Client: The target is holo-[acyl-carrier-protein] synthase from Nitrospirota, the enzyme that loads the phosphopantetheine arm onto acyl carrier protein. The chain, perhaps one domain of the full protein, and a 65-residue minibinder to start from are below. What does the site look like?
Target sequence: MVLHQGIDIVNIPKFTEFCVRHAAAMDDIFTANEIASSKEYRRSADRLAGRFAAKEACLKALGIGFTGSSAFGVLKQVEIKNKPSGKPEITLHGFVMSVCKRKNINGFNVSISHSGDYAVSMVTLTEE
Starting binder: FEEPDIIAGPGAIRLAARVPGVTKEDFNLFMDAVIPGYPSVRTEEDKARFKKAMYDAFQELKKQQ

Modelled complex:
Amino acid sequence: MVLHQGIDIVNIPKFTEFCVRHAAAMDDIFTANEIASSKEYRRSADRLAGRFAAKEACLKALGIGFTGSSAFGVLKQVEIKNKPSGKPEITLHGFVMSVCKRKNINGFNVSISHSGDYAVSMVTLTEE
Amino acid sequence: FEEPDIIAGPGAIRLAARVPGVTKEDFNLFMDAVIPGYPSVRTEEDKARFKKAMYDAFQELKKQQ
């Protein structure tokens, strides 16, 4: 068993300001479901920044770089949902899912926290 | 391209390259948002090197349109 880990930290106000300046970025980062479910919470900026950090942490764990053959739109291919308990979970799509299949990665775990101006996410992927 | 290893937010740069009208100032704002995820980027000199490297990558990705 091999563990692949990634962690990411995001400044919430600066991430939010970028998204306000560039509204089109939201549709490139998040699925419609992610946007809608985040708006259901009073602290939607925290939730969106945390989900962005989780997507980045997942890509870091997979070693997916910004050069080479990586497909565009990979951030949306890492989808974050919450169970009724509030526990976040990852659903993978498209190219990102195919990378996981090729690497025999079948365990996907995420944890998200917020404190002050920062969101932090850690992703652990299990290779069998 | 001589960047820190690919653990540097590859999604952020690809995102910036897809969004029309991202100025250098907006790009730097976005980099400041993600720099906390890179503990080796500590000094203002580190940040300047990081931003330059990321801006060069961003420009290259825009050319692939």

Consultant: First, everything I describe, structures and outcomes alike, is computed by models and not measured in a laboratory. The site mixes greasy and charged surface. One target helix offers Lys14, Phe15, Glu17, Phe18, Arg21 and Asp28; another offers Phe52, Glu56, Leu59 and Lys60. Beside them lie a strand, Ile9 to Asn11, and a loop around Phe66. The binder covers this with its first two helices. On helix 1, Arg14 hydrogen-bonds to the backbone of target Phe66 and Arg18 pairs with target Asp28. On helix 2, Asp26 pairs with target Arg21, Leu29 and Phe30 fill the greasy patches, and the backbones of Ala33 and Gly37 hydrogen-bond to the target strand.

Client: Start with Pro10Arg. Pro10 is on helix 1, only grazing target Glu56 and Phe66. Does the Pro10Arg mutant still hold onto the target as well as before?

Consultant: Yes, and by prediction far better, so it becomes the running best. The contacts don't explain why. Arg10 merely grazes Phe66, while Gly11's backbone hydrogen bond to Glu56 and Ala57's packing on Phe66 both disappear. Proline does restrict a helix in a way arginine doesn't, so the gain may lie within the binder itself.

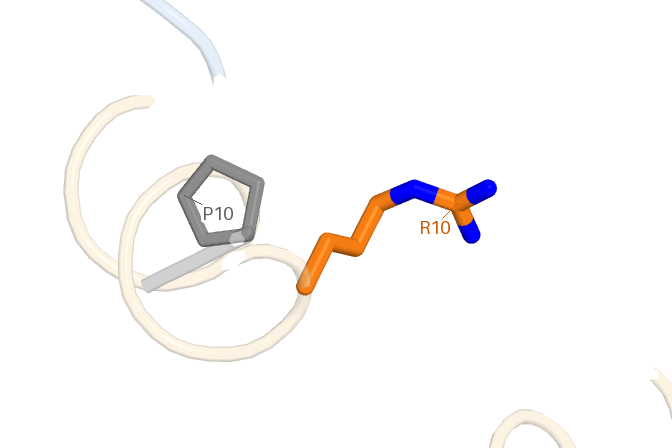
Pro10Arg, with the old side chain in gray and the new one in orange; no target residue, which would be blue, is close enough to be drawn. Throughout, dashed lines are the polar contacts of just the one model drawn; only those that persist from model to model count as bonds in the text.

Client: Next is Gly37Leu, at the end of helix 2, where the glycine's backbone hydrogen-bonds to target Ile9 and Lys60. Is this mutant worse at binding the target than the running best?

Consultant: Yes, it is predicted to be worse, and the running best stays. The binder settles in a different pose, with Leu37 against target Asp28, Ser70, Ala71 and Phe72. Probably a bulky side chain doesn't suit a spot where the backbone itself sits close to the strand.

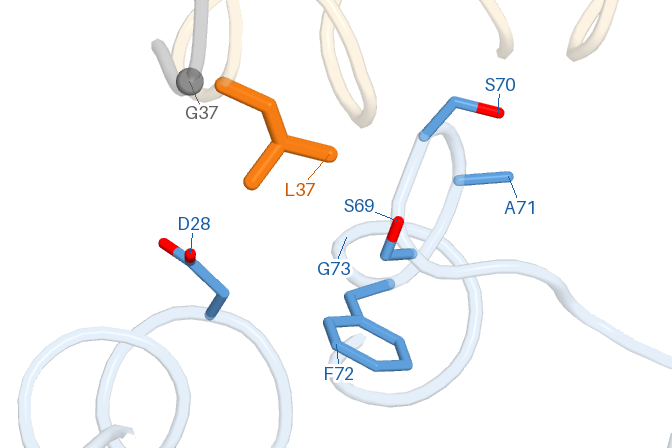
Gly37Leu, with target residues Asp28, Ser69, Ser70, Ala71, Phe72 and Gly73.

Client: Now two substitutions together, Ile7Phe and Pro36Leu. Ile7 lightly touches target Ile64, Gly65 and Phe66 from helix 1; Pro36, on helix 2, rests on target Ile9 and Tyr118. How does binding shift, if at all?

Consultant: It shifts sharply downward in the prediction, so nothing is carried forward. The model can't place this mutant with confidence, which leaves no new contacts to read. Both replacements change the shape of greasy contacts, and the pair can't tell us which one matters more.

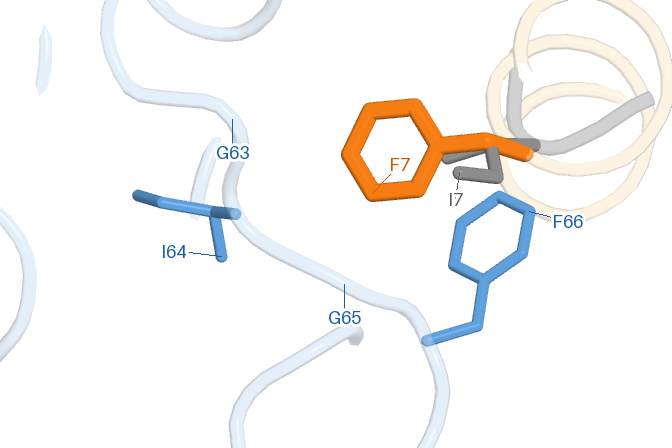
Ile7Phe, with target residues Gly63, Ile64, Gly65 and Phe66.

Client: What about Arg10Lys with Leu29Phe? Arg10 only skims target Phe66, but Leu29, in helix 2, nestles among target Lys14, Glu17, Phe18 and Arg21. Is binding enhanced?

Consultant: No, it is predicted to be much diminished, and the running best stands. Again no trustworthy pose emerges. Phenylalanine is larger than leucine and may not fit among those four residues, though the lysine came along too and could share the blame.

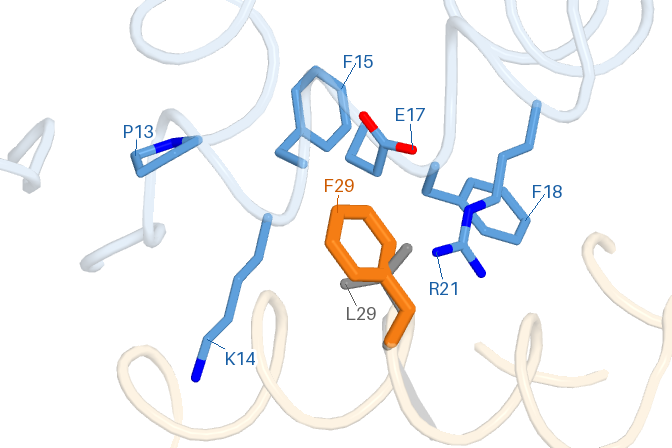
Leu29Phe, with target residues Pro13, Lys14, Phe15, Glu17, Phe18 and Arg21.

Client: Then Arg14Lys and Ala33Met. Arg14 hydrogen-bonds to the backbone of target Phe66 and lies against its ring. Ala33 shares a backbone hydrogen bond with target Asn11 and sits on Lys14 and Phe15. Does this mutant hold on as well as before?

Consultant: No, the prediction has it holding on far less well, and the running best is unchanged. Its pose is too uncertain to interpret. Methionine is much bigger than alanine, so crowding beside the strand is a fair suspicion, but the lysine can't be cleared.

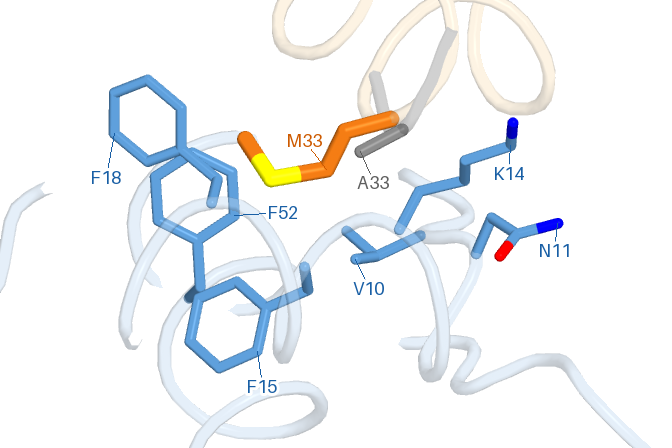
Ala33Met, with target residues Val10, Asn11, Lys14, Phe15, Phe18 and Phe52.

Client: Pro4Glu and Ala16Ile come next. Both old residues are on helix 1, and neither has a steady contact with the target. Is the mutant worse than the running best?

Consultant: No, it is predicted to be far better, and both substitutions are carried forward. Glu4 now lies against target Lys60, and Ile16 covers target Phe18. Leu15 also gains Leu75, and Asp26 gains Phe18. Opposite charge at one place and added greasy surface at the other probably both suit the target, but no mutant separates their shares.

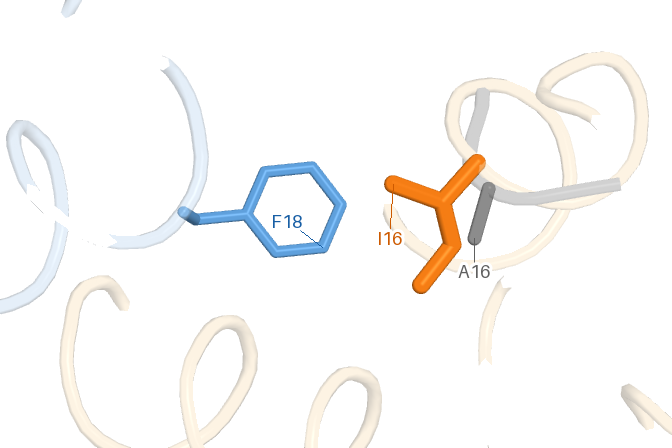
Ala16Ile, with target residue Phe18.

Client: Gly11Arg, alone, is next. Gly11 is on helix 1 and now just brushes target Phe66. Where does binding go?

Consultant: Strongly downward, according to the prediction, so glycine stays. The whole binder shifts, leaving Arg11 with only a glancing touch on target Ser70. The arginine finds no partner in this pose, but the contacts don't say why the pose moves.

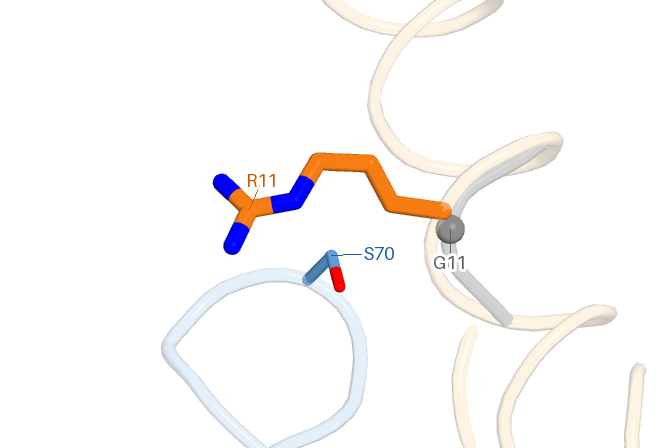
Gly11Arg, with target residue Ser70.

Client: Try Gly11Arg again, this time with Glu2Ser. Glu2 is in the loop before helix 1 and touches nothing on the target. Is binding enhanced?

Consultant: Yes, the models expect a plain improvement, and this pair joins the running best. Here Arg11 forms a salt bridge with target Glu56 and packs on Leu59, while Phe30 regains its packing on Phe52. Opposite charges suit each other at position 11. Ser2 still touches nothing, so its contacts don't reveal why the arginine fares so differently in its company.

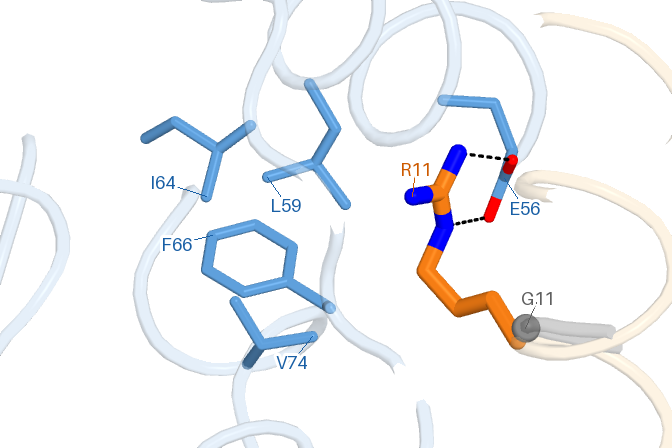
Gly11Arg in the mutant that also carries Glu2Ser, with target residues Glu56, Leu59, Ile64, Phe66 and Val74.

Client: Next, Glu4Gln and Arg14Tyr. Glu4 packs on target Lys60; Arg14 now lies lightly along target Phe66, Thr67, Gly68 and Ala71. Does the mutant hold on as well?

Consultant: No, much less well by prediction, and the running best remains. The pose changes, and neither new residue keeps a steady contact. Both substitutions remove a charge, which may be what hurts, but they can't be judged separately.

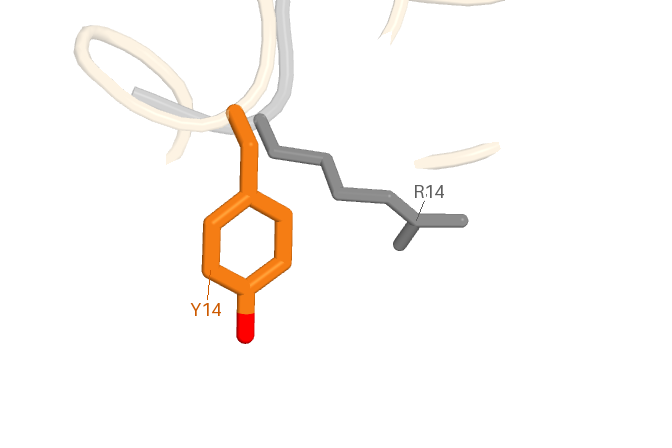
Arg14Tyr, with no target residue close enough to be drawn.

Client: Glu4Ile with Gly37Ser, then. Glu4 has its place on target Lys60, and Gly37 its backbone hydrogen bonds to Ile9 and Lys60. Is this one worse than the running best?

Consultant: Yes, it is predicted to be far worse, and neither substitution is kept. Ser37's side chain does hydrogen-bond to target Asp8 and to the backbone of Ile9, but the glycine's own backbone bonds are gone. Ile4 has no steady contact, and Phe30 loses Phe52. Isoleucine has no charge to offer Lys60, and the serine's new bonds evidently don't compensate.

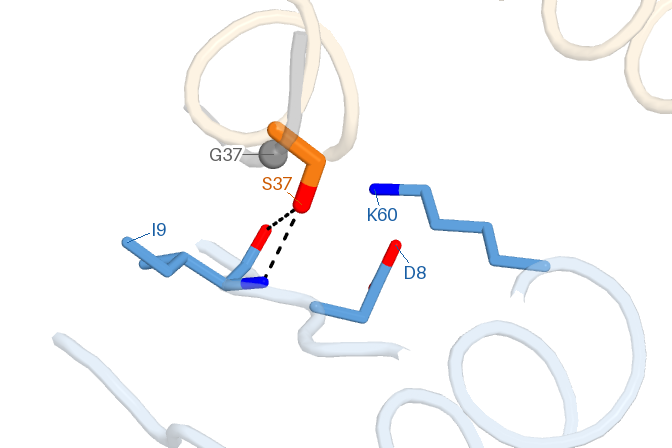
Gly37Ser, with target residues Asp8, Ile9 and Lys60.

Client: Asp32Asn is a small, single substitution. Asp32, on helix 2, sits against target Lys14. How does binding shift?

Consultant: Downward, and by a large margin in the prediction, so aspartate stays. The binder takes up another pose, and Asn32 has no steady contact. The two side chains are nearly the same size, so the lost negative charge beside Lys14 is the likely reason.

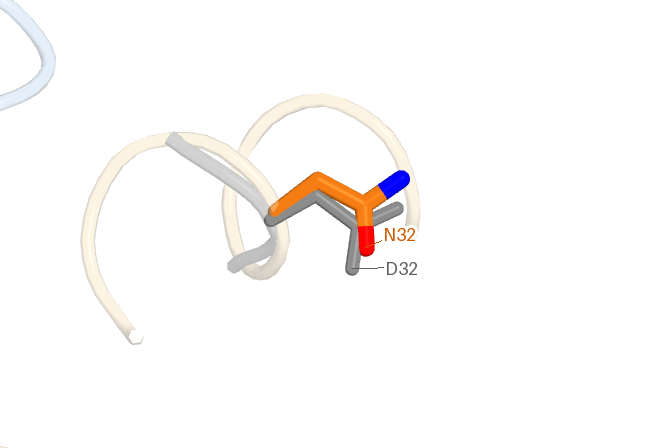
Asp32Asn, with no target residue close enough to be drawn.

Client: Now Ile7Thr and Ala33Leu. Ile7 packs on target Gly65, while Ala33 keeps its backbone bond to Asn11 and its place on Lys14 and Phe15. Is binding enhanced?

Consultant: No, the prediction is a large loss, and the running best holds. No reliable pose comes out. Leucine, like methionine earlier, is bulkier than alanine, so crowding at position 33 is again plausible, though threonine may contribute.

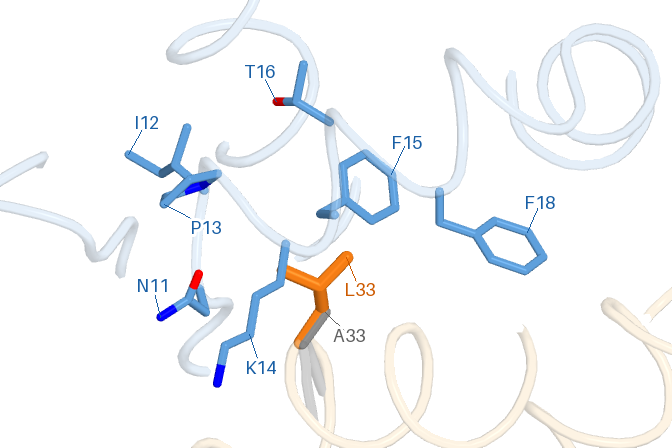
Ala33Leu, with target residues Asn11, Ile12, Pro13, Lys14, Phe15, Thr16 and Phe18.

Client: Consider Val22Ala and Phe30Tyr. Val22, in the loop between the helices, touches target Phe18 and His22 lightly. Phe30 packs on target Phe15, Phe18 and Phe52. Does the mutant hold on as well as before?

Consultant: No, it is expected to hold on far less well, and the running best stands. Tyr30 keeps only Phe18, and Ala22 just brushes His22. Leu15, Ile16 and Val19 each lose a contact too. Tyrosine's polar hydroxyl may sit poorly among three phenylalanines, but the smaller alanine could also play a part.

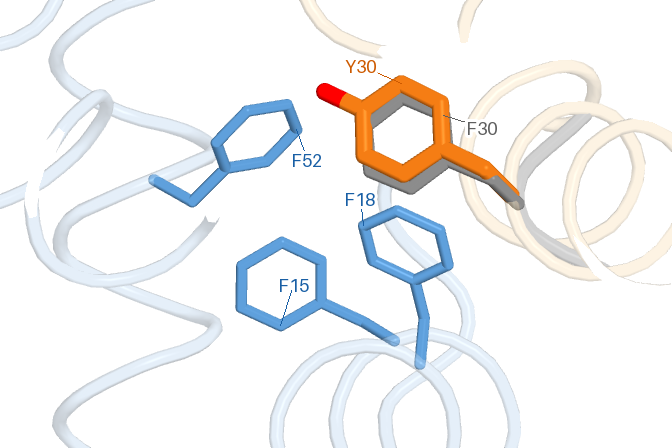
Phe30Tyr, with target residues Phe15, Phe18 and Phe52.

Client: Glu4Asp and Val19Ile look conservative. Glu4 packs on target Lys60, and Val19, in the loop after helix 1, on target His22 and Ala25. Is the mutant worse than the running best?

Consultant: Yes, far worse as predicted, so both old residues remain. The pose shifts: Ile19 ends up on target Ile64, and Asp4 has no steady contact. Aspartate keeps the charge but is shorter, so it may not reach Lys60. The larger isoleucine is an equally open suspect.

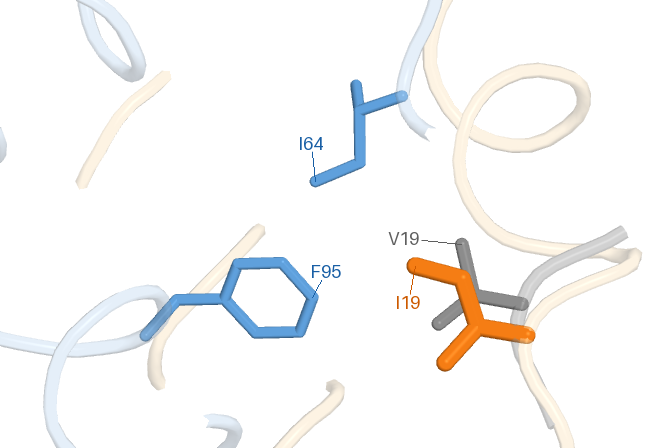
Val19Ile, with target residues Ile64 and Phe95.

Client: And Arg11Asn with Val22Ser? Arg11 has its salt bridge to target Glu56 and its packing on Leu59; Val22 only skims Phe18 and His22. Which way does binding go?

Consultant: Downward, plainly though not drastically, in the prediction, and the running best is kept. Asn11 hydrogen-bonds to the backbone of target Phe66 and packs on it, and Arg14 packs there too. Against that, the salt bridge is lost, Ser22 has no steady contact, and Leu15, Val19 and Asp26 each give up one. Asparagine carries no charge to match Glu56, which may explain part of the loss.

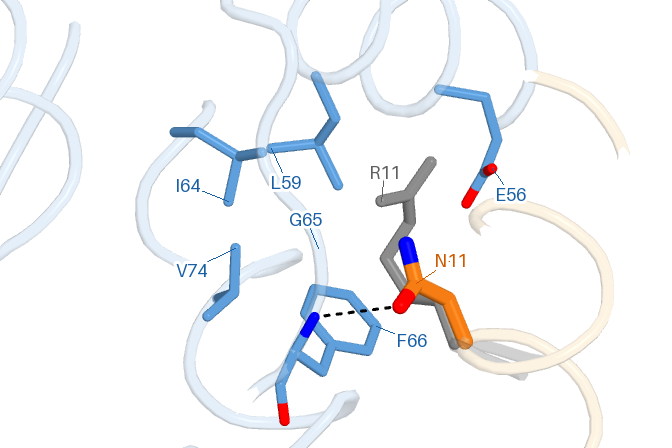
Arg11Asn, with target residues Glu56, Leu59, Ile64, Gly65, Phe66 and Val74.

Client: Suppose Arg11Gly and Ile16Ala restore two starting residues. Arg11 holds Glu56 and Leu59, and Ile16 covers Phe18. Is binding enhanced?

Consultant: No, it is predicted to be diminished, again plainly, and the running best stays. Gly11 only grazes target Phe66, Ala16 has no steady contact, and Leu15 loses Asp28. The smaller side chains give up a charge pair and some greasy cover, though the pair doesn't show which counts for more.

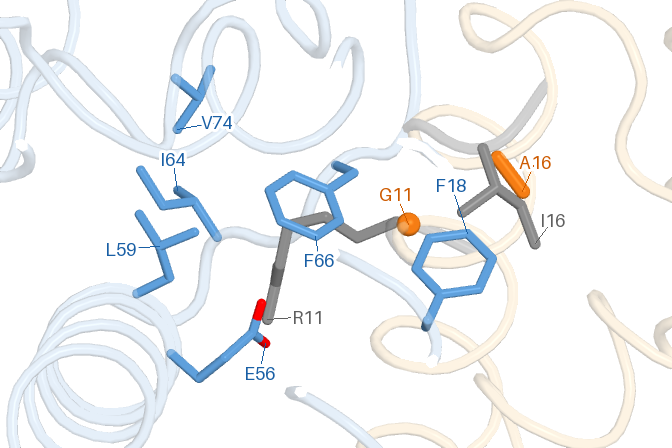
Arg11Gly and Ile16Ala, with target residues Phe18, Glu56, Leu59, Ile64, Phe66 and Val74.

Client: Glu25Leu and Leu29Met are both on helix 2. Glu25 forms a salt bridge with target Arg21, and Leu29 packs on Lys14, Glu17, Phe18 and Arg21. Does this mutant hold on as well?

Consultant: No, the models have it holding on far less well, and neither substitution is adopted. The binder moves elsewhere, with Met29 on target Gly94, Phe95 and Ser98 and Leu25 barely reaching Arg102. Leucine can't pair with Arg21, a likely cost, but methionine's share is unknown.

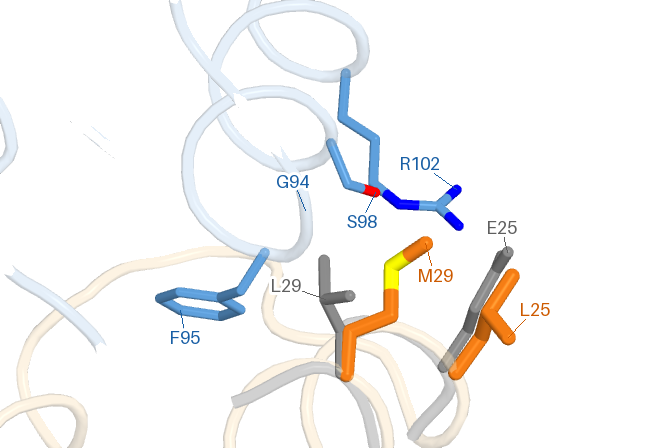
Glu25Leu and Leu29Met, with target residues Gly94, Phe95, Ser98 and Arg102.

Client: Then Ile7Ala and Arg18Lys. Ile7 packs on target Gly65, and Arg18, on helix 1, now packs on target Phe72. Is it worse than the running best?

Consultant: No, it is predicted to be about equivalent, and the running best is retained. Ala7 still packs on Gly65, while Lys18 touches Asp28 and Ser70 only lightly. Lysine keeps the positive charge, and neither position seems to demand its original side chain, at least when both change together.

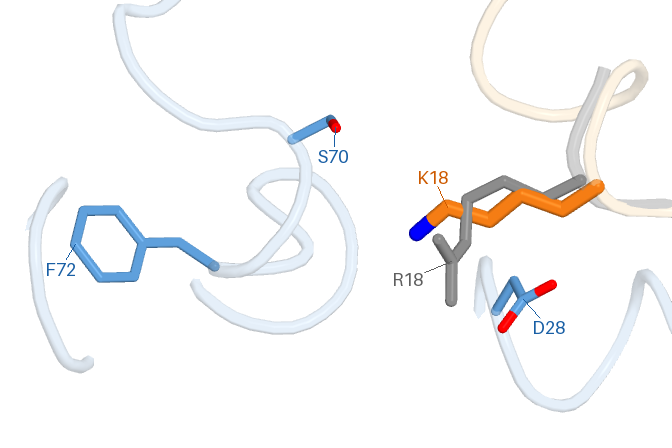
Arg18Lys, with target residues Asp28, Ser70 and Phe72.

Client: Finally, Arg14His by itself. Arg14 runs lightly along target Phe66, Thr67, Gly68 and Ala71. How does binding shift?

Consultant: Far downward in the prediction, so arginine stays. The pose changes, and His14 finds no steady contact. Histidine is shorter and usually uncharged, so it probably can't replace arginine's reach along that loop.

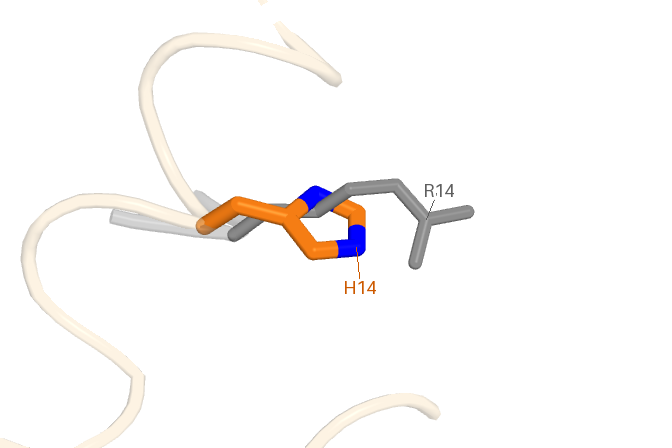
Arg14His, with no target residue close enough to be drawn.

Client: So which design is the overall best?

Consultant: The one carrying Glu2Ser, Pro4Glu, Pro10Arg, Gly11Arg and Ala16Ile, which is predicted to bind far better than the start.
Best design: FSEEDIIAGRRAIRLIARVPGVTKEDFNLFMDAVIPGYPSVRTEEDKARFKKAMYDAFQELKKQQ

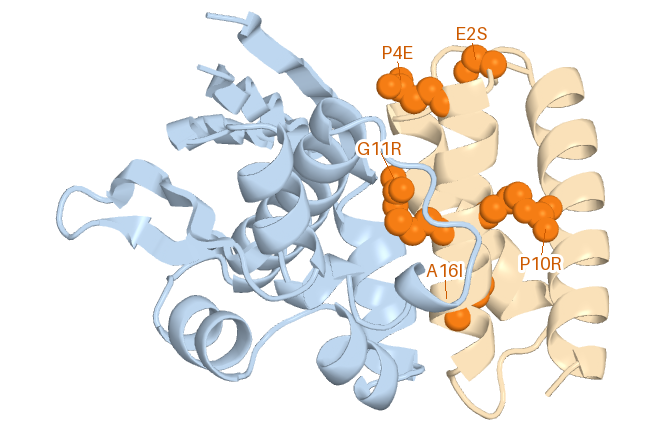
The whole complex, with the target in pale blue, the binder in pale orange and the side chains that differ from the start as orange spheres.

Client: What does this target want from a binder, then?

Consultant: The predictions favor charges matched to the target's own. Asp32 beside Lys14 is the clearest case, since losing its charge alone is costly. Glu4 near Lys60 and Glu25 with Arg21 look similar, though they were only changed in company; at position 4, glutamine, isoleucine and aspartate all lose the contact. Arg11 suits Glu56, but its benefit appears only alongside Ser2. Arg14 looks hard to replace: histidine alone fails, and lysine and tyrosine fail in pairs.

Helix 2 needs a close greasy fit, with Leu29 and Phe30 over the phenylalanine-rich patch and Ile16 adding cover on Phe18. Where the backbone meets the strand, small residues are favored: Gly37 clearly over leucine, and Ala33 probably over methionine or leucine. Arg10 helps greatly in place of proline, for reasons the contacts don't show. Positions 7 and 18 look more forgiving, since alanine and lysine there together cost nothing, although phenylalanine or threonine at 7 appears only in mutants that do badly.

What to avoid, then, is bulk against the strand, lost charges opposite Lys14 and probably Lys60 and Arg21, and polar groups among the phenylalanines, a caution that rests on one paired mutant.